# Shaping a minibinder against HypA

The starting design is a 93-residue minibinder modelled against HypA, a nickel metallochaperone for hydrogenase maturation, here from Acidobacteriota. Every structure and binding verdict below comes from computation, not experiment.

Target: MHELSIAVSIVDAVCEELQRRGDPRLIAVHLTMGALSGVVKESLLFAYDAACEGTPLAGTQLVIEETPGEEFLVTALEIEDERDAAD

Starting binder: GPVLFEEEAPDPDSPVTGRIRISLTPSGVYLVELEARDASADGAPPPRRLIGLFLNVSLDEAIARARRYRRDLRRRYADGDPDEPSPVLVRRQ

Modelled complex:
Amino acid sequence: MHELSIAVSIVDAVCEELQRRGDPRLIAVHLTMGALSGVVKESLLFAYDAACEGTPLAGTQLVIEETPGEEFLVTALEIEDERDAAD
Amino acid sequence: GPVLFEEEAPDPDSPVTGRIRISLTPSGVYLVELEARDASADGAPPPRRLIGLFLNVSLDEAIARARRYRRDLRRRYADGDPDEPSPVLVRRQ
């Protein structure tokens, strides 16, 4: 599935970014998705849930803002309080 | 994935730098990482980052888009709302 391959790429990229930031607890991934990207929103939402299984992103939400262009951008990672993990 | 393009562009009129890295994900799409930062001043805002997945475009087109997004990211960083978090990392309200 095209959307599943894309969802796996999103999950991998987000996991790497969270690792760089000390593994904060993720709540949501915010995505800007252009109508001309060739990606079907509902299919991507379903694929995201599947791609997150067995990863630290299980249970997180993908929040999609649709635009008319070709954008496909992770614009924000919504996290809870960043605390020193040693605490 | 392998890094296909990397570029850092200082602004001669500003201490804010913009960095681009484009790599190929295992799924065969271009992963574009952008960062705007100012390392020259105490109390500067944290770096702002943007993550893009560029689909159905050539590498040359991905680079051109990345350069446009870097310019916008650098401008937003320089003009940023001091209470707004980084575009990639947002705290829950």

The binder's fourth strand pairs with a target strand, I51 and L53 making backbone hydrogen bonds to target V74 and F72. Binder V88, V90 and R92 continue the pairing along target T75, L77 and I79. Binder T25, S27 and L31 lie against a target helix at S5, S9 and A13, while binder E33, R49 and R65 form salt bridges with target R20, E17 and E70, respectively.

Each mutant carries replacements in the binder and is compared with the baseline, the best design up to that point.

## The fourth strand and nearby loops

Q: Is the S27A/L55W mutant predicted to bind the target more strongly?

A: Yes, much more strongly, and it becomes the baseline. Where L55 touches only target I6, the broad tryptophan ring also covers M1, S37, V39 and F72. A27 gives up serine's hydrogen bonds to target S5 and S9 but still rests on S5. Burying that largely nonpolar patch probably helps, though the replacements are not tested separately.

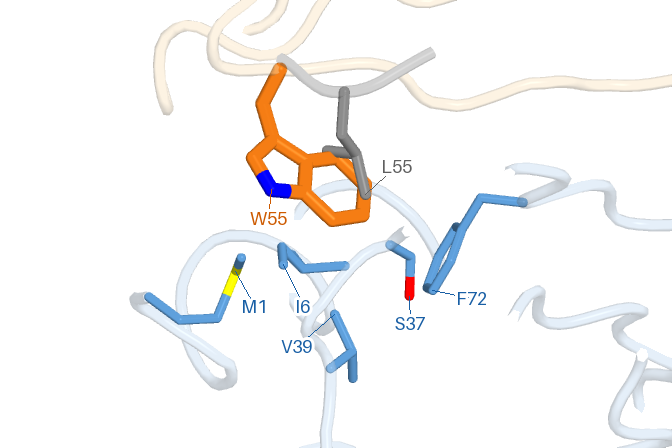
L55W beside target M1, I6, S37, V39 and F72, with the old side chain gray, the new one orange and target residues blue. These views use one predicted model apiece and draw its polar contacts as dashes; the text follows the consensus of the predictions, so the two can differ.

Q: How does W55P/R91E alter the interaction?

A: The predicted interaction is greatly diminished. Proline keeps only target F72 from the tryptophan's patch, a plausible cause. Position 91 merely grazes the target with either side chain.

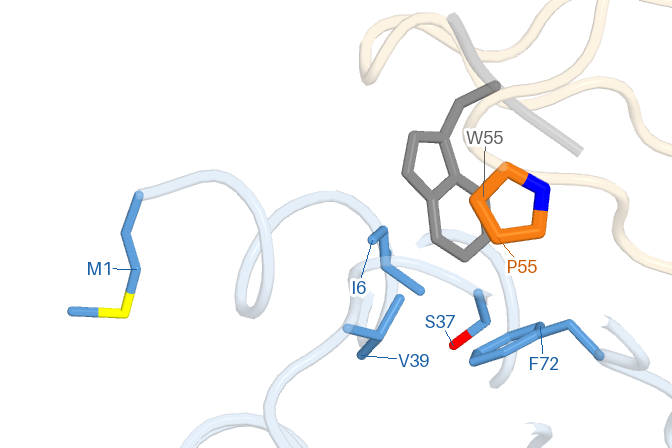
W55P beside target M1, I6, S37, V39 and F72.

Q: Does L50Y/R65S enhance binding?

A: No, expected binding falls sharply. In the baseline, L50 lies against target T75 and R65 pairs with target E70. The mutant has no reliable placement, so its contacts cannot tell us why.

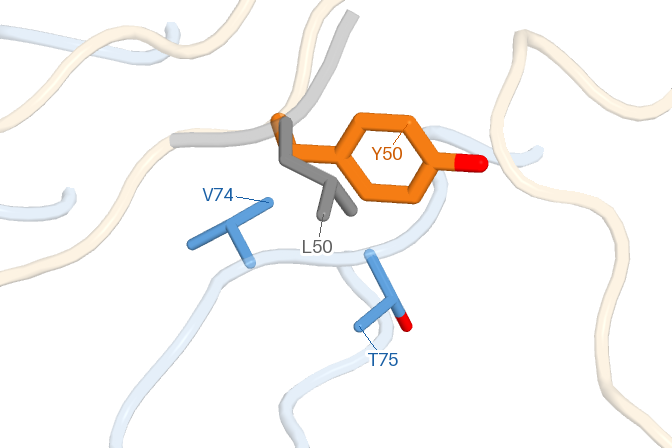
L50Y beside target V74 and T75.

Q: Say we build in R49Y/L53K: gain, loss or no real change?

A: A large predicted loss, with no trustworthy model of the complex. Tyrosine cannot reproduce R49's salt bridge to target E17, and lysine brings charge to where L53 nestles against target S9, I10 and F72. Either could be costly.

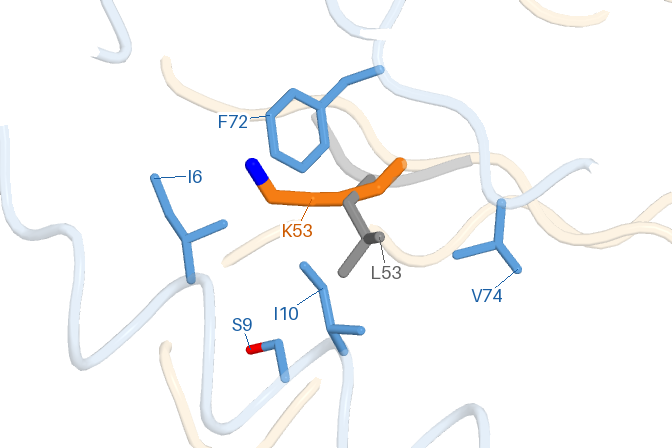
L53K laid onto the earlier pose, beside target I6, S9, I10, F72 and V74.

## The C-terminal segment and the interface edges

Q: Briefly, what does L89A/R92K do to binding?

A: It has essentially no predicted effect, so the baseline stays. L89 only brushes the target here, and A89 makes a backbone hydrogen bond to target L77, which needs no long side chain. Neither R92 nor K92 holds a steady contact.

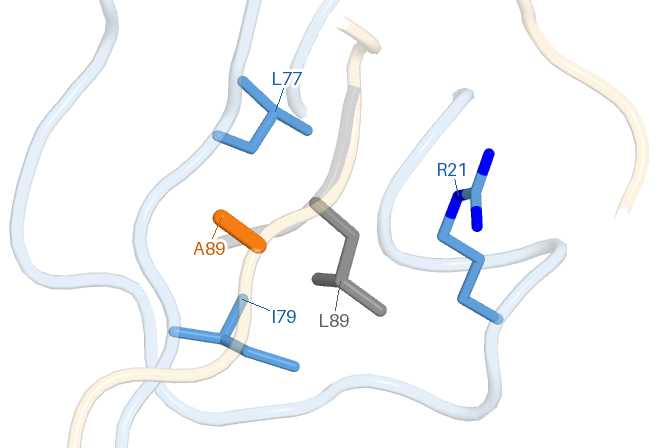
L89A beside target R21, L77 and I79.

Q: Should W55V/P87Y go into an affinity-maturation round?

A: No, it is predicted to undermine binding badly. Its position on the target is uncertain. Valine is probably too short to span the tryptophan's patch, although tyrosine also adds bulk where P87 skims target T75 to L77.

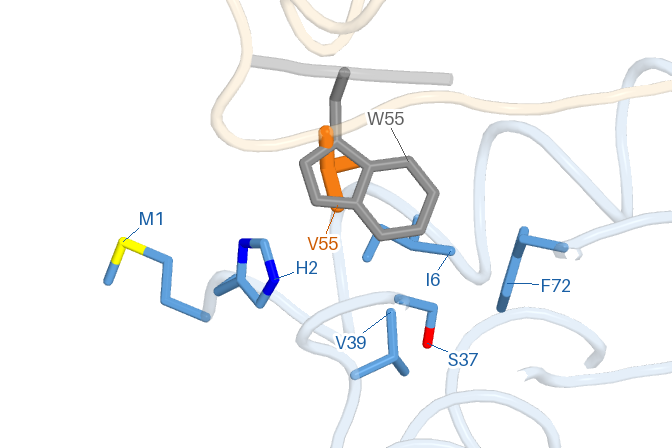
W55V beside target M1, H2, I6, S37, V39 and F72.

Q: Is A27M/R65Y expected to bind more strongly?

A: No, far more weakly, and no dependable binding arrangement emerges. Methionine may crowd the spot where A27 meets target S5, while tyrosine removes the charge that pairs with target E70.

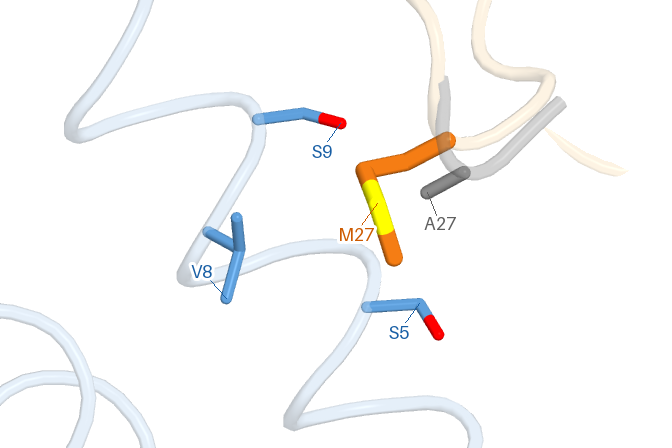
A27M beside target S5, V8 and S9.

Q: What happens to the interaction with W55F/P85A?

A: It is computed to stay about the same, and the baseline is retained. Phenylalanine covers the same target residues as tryptophan, suggesting that a broad aromatic ring is what this patch wants. Position 85 has no lasting contact before or after.

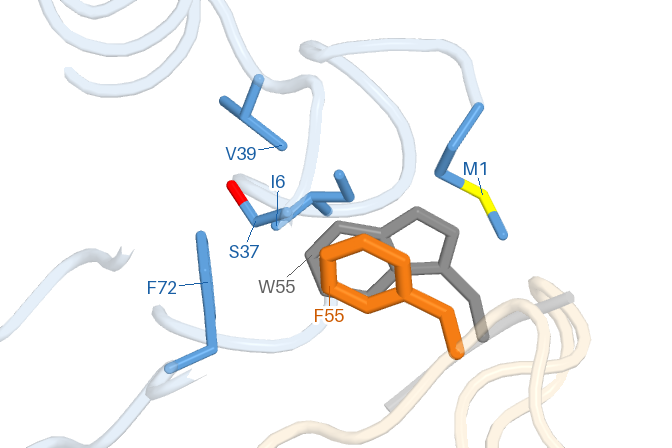
W55F beside target M1, I6, S37, V39 and F72.

Q: Does E33D/V88M enhance binding?

A: Yes, predicted binding improves, and both replacements join the baseline. The shorter D33 loses the salt bridge to target R20, and M88 just brushes target T75, whereas V88 leans on target R21. A like-charge approach between binder R21 and target R20 disappears, but it also does so in mutants that fare no better. The contacts leave this gain unexplained.

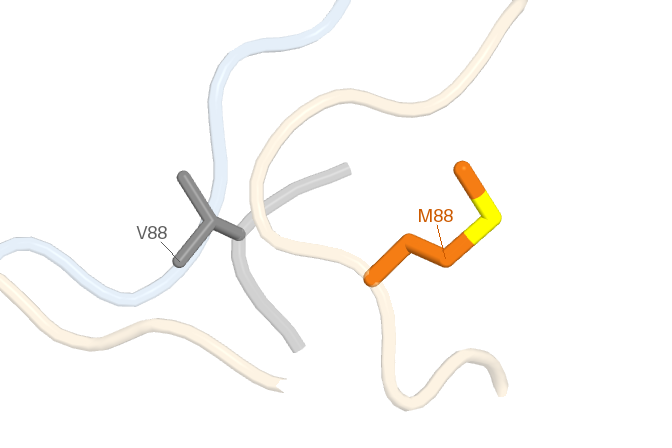
V88M with the old binder laid onto the new pose, and no target residue near enough to draw.

## The paired strands and their neighbours

Q: Suppose we introduce G28F/L53Y: gain, loss or no real change?

A: A heavy predicted loss, with no convincing placement. Tyrosine may be too large for leucine's space among target S9, I10 and F72. G28 has no steady target contact, but a ring there could disturb the binder's own fold.

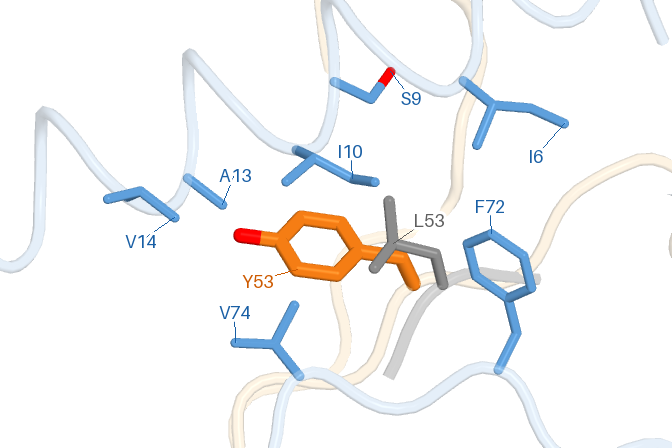
L53Y laid onto the earlier pose, beside target I6, S9, I10, A13, V14, F72 and V74.

Q: In brief, how does L50F/L53D affect binding?

A: It severely impairs modelled binding. The binder sits differently: position 53 trades its backbone bond with target F72 for one with T75, and position 50 moves from target T75 to H30 and A76. A charged aspartate likely suits leucine's nonpolar site poorly.

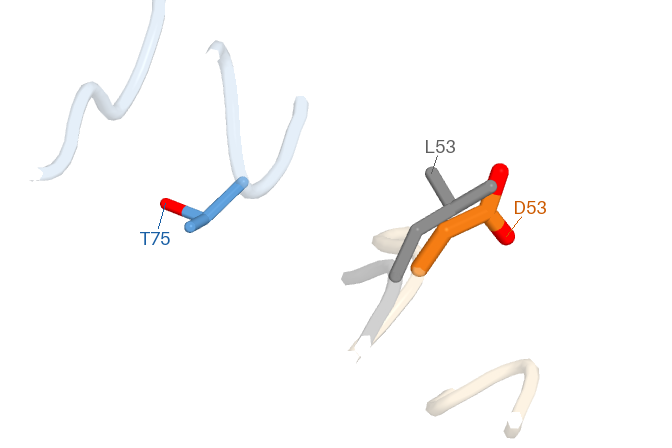
L53D beside target T75, with the old binder laid onto the new pose.

Q: Does L50F/R91F belong in a maturation round?

A: No, it is expected to weaken binding greatly. F50 still rests on target T75, and F91 packs against target I79 and D81, where arginine only grazes I79. These contacts do not account for the drop, and added contact evidently need not help.

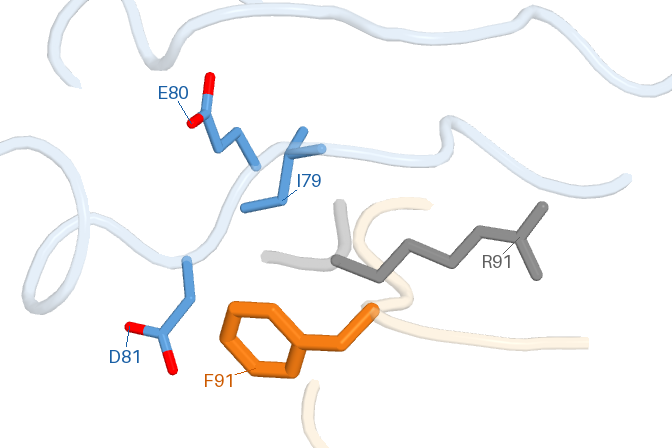
R91F beside target I79, E80 and D81, with the old binder laid onto the new pose.

Q: Is G52N/R92E predicted to bind more tightly?

A: No, far less tightly. N52 presses on target L73, which glycine scarcely touches, and the salt bridge from binder R65 to target E70 is lost. E92, like arginine, grazes target I79, but also brings negative charge near D81. Crowding in the paired strand or repulsion could be responsible.

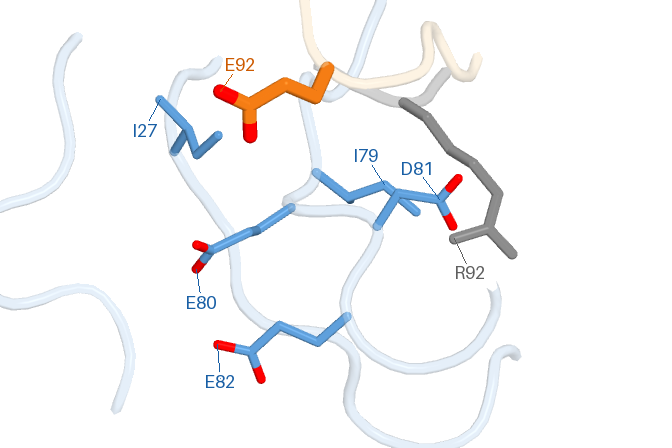
R92E beside target I27, I79, E80, D81 and E82.

Q: How does W55P/R91E alter the interaction on the present baseline?

A: The predicted interaction is again much diminished, this time without a reliable pose. R91 hardly touches target I79, so losing the ring over target I6 and F72 seems the likelier cause.

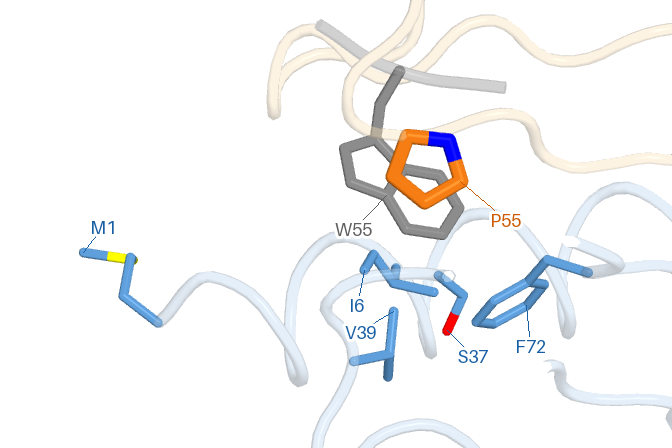
W55P beside target M1, I6, S37, V39 and F72.

## The face against the target helix

Q: Does V29I/R65L enhance binding?

A: No, computed binding is about unaltered, so we keep the baseline. Isoleucine extends valine's contact with target S9 to S5 and I6, while L65 gives up the salt bridge to target E70. Either the effects cancel or both are small. That bridge alone seems unlikely to explain the earlier losses with R65S and R65Y.

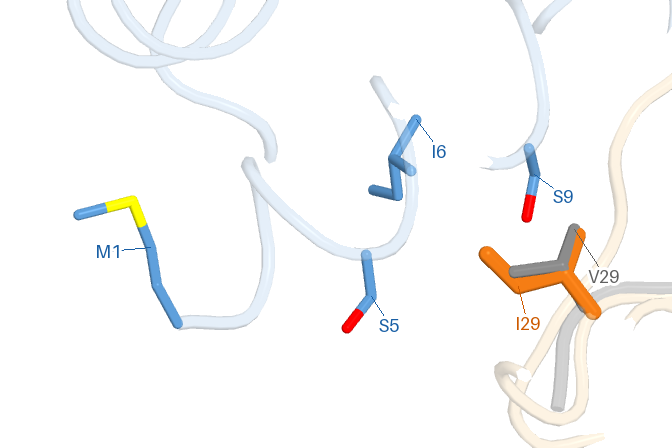
V29I beside target M1, S5, I6 and S9.

Q: Say we make V32A/L53V: gain, loss or no real change?

A: A predicted gain, and this mutant becomes the baseline. V53 keeps the backbone bond and packing with target F72 but releases S9 and I10, and binder V29 now reaches target S5. Position 32 has no steady target contact either way, and the bridge from binder R65 is lost. Compact, strand-favoring valine may let the sheet settle better, though A32 could contribute from within the fold.

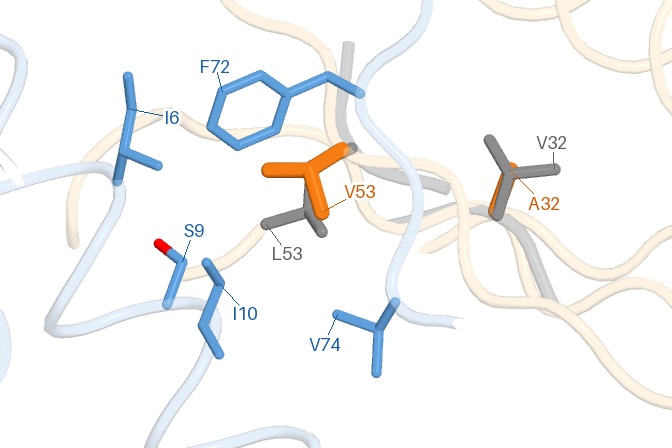
L53V and V32A, shown with target I6, S9, I10, F72 and V74.

Q: Briefly, what does W55L/S86F mean for binding?

A: It strongly impairs predicted binding. Leucine keeps target I6 and F72 but misses S37 and V39, while position 86, previously clear of the target, now skims its R21. The binder shifts, losing its R49 bridge to target E17 and its L50 contact with T75. Reduced coverage at 55 may loosen the fit.

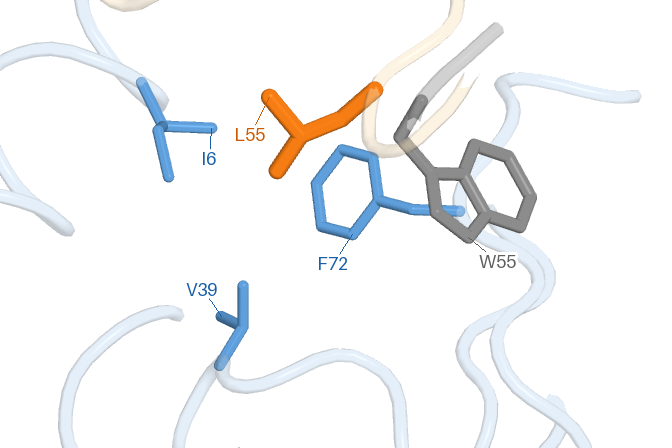
W55L beside target I6, V39 and F72, with the old binder laid onto the new pose.

Q: Should I51R/W55A go forward for maturation?

A: No, it is predicted to harm binding considerably. R51 keeps the backbone bond to target V74, touches A13 and takes over the E17 salt bridge from binder R49, but approaches the positive target R20. A55 retains only target I6. The exchanged bridge probably cannot repay the missing ring.

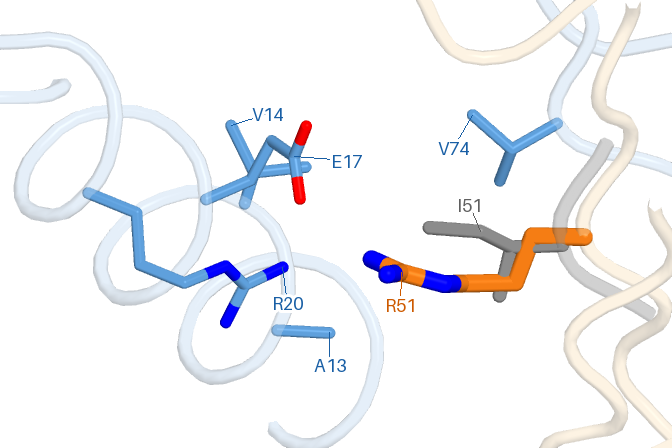
I51R beside target A13, V14, E17, R20 and V74.

Q: Is G1H/V29S expected to bind more strongly?

A: No, much more weakly, and its placement is unresolved. G1 only brushes target E16, whereas V29 packs against target S5 and S9. Small, polar serine may fail to supply the packing that valine and isoleucine provide.

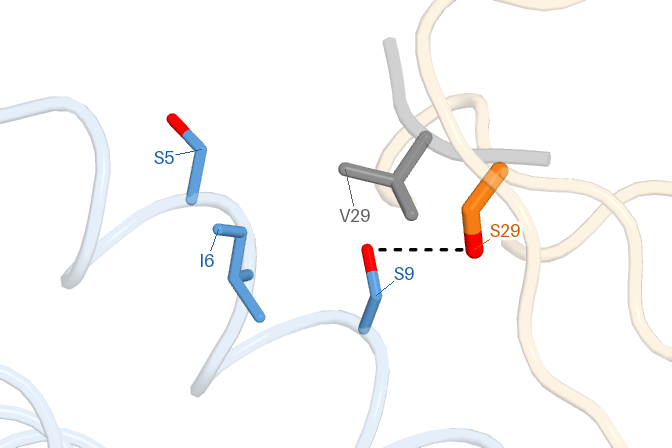
V29S beside target S5, I6 and S9.

## What this target wants from a binder

The best design carries S27A/V32A/E33D/L53V/L55W/V88M. It has a confidently modelled interface and is predicted to bind far better than the start.

Final binder: GPVLFEEEAPDPDSPVTGRIRISLTPAGVYLADLEARDASADGAPPPRRLIGVFWNVSLDEAIARARRYRRDLRRRYADGDPDEPSPMLVRRQ

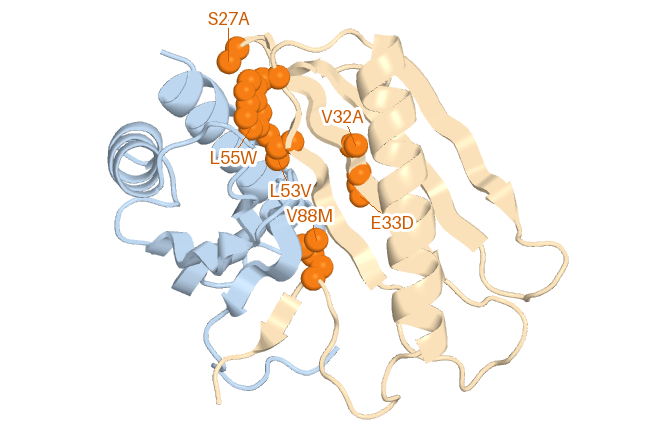
The final complex, with the target pale blue, the binder pale orange and side chains that differ from the start as orange spheres.

The predictions favor backbone pairing from binder positions 51, 53, 88, 90 and 92 along the target stretch from F72 to I79. They favor tryptophan or phenylalanine at 55, covering target I6, S37, V39 and F72, and a compact nonpolar residue such as valine at 53. Against the target helix, the best design presents small A27, nonpolar V29 and L31, a hydrogen bond from T25 to target S9, and a salt bridge from R49 to target E17. The bridges from binder 33 and 65 appear dispensable.

Because the replacements come in pairs, the warnings are inferences. The predictions argue against smaller, nonaromatic residues at 55, charge or a ring at 53, aromatics at 50, bulk at 27 or 52, serine at 29, and acidic residues at 91 or 92, near the target's own acidic tail.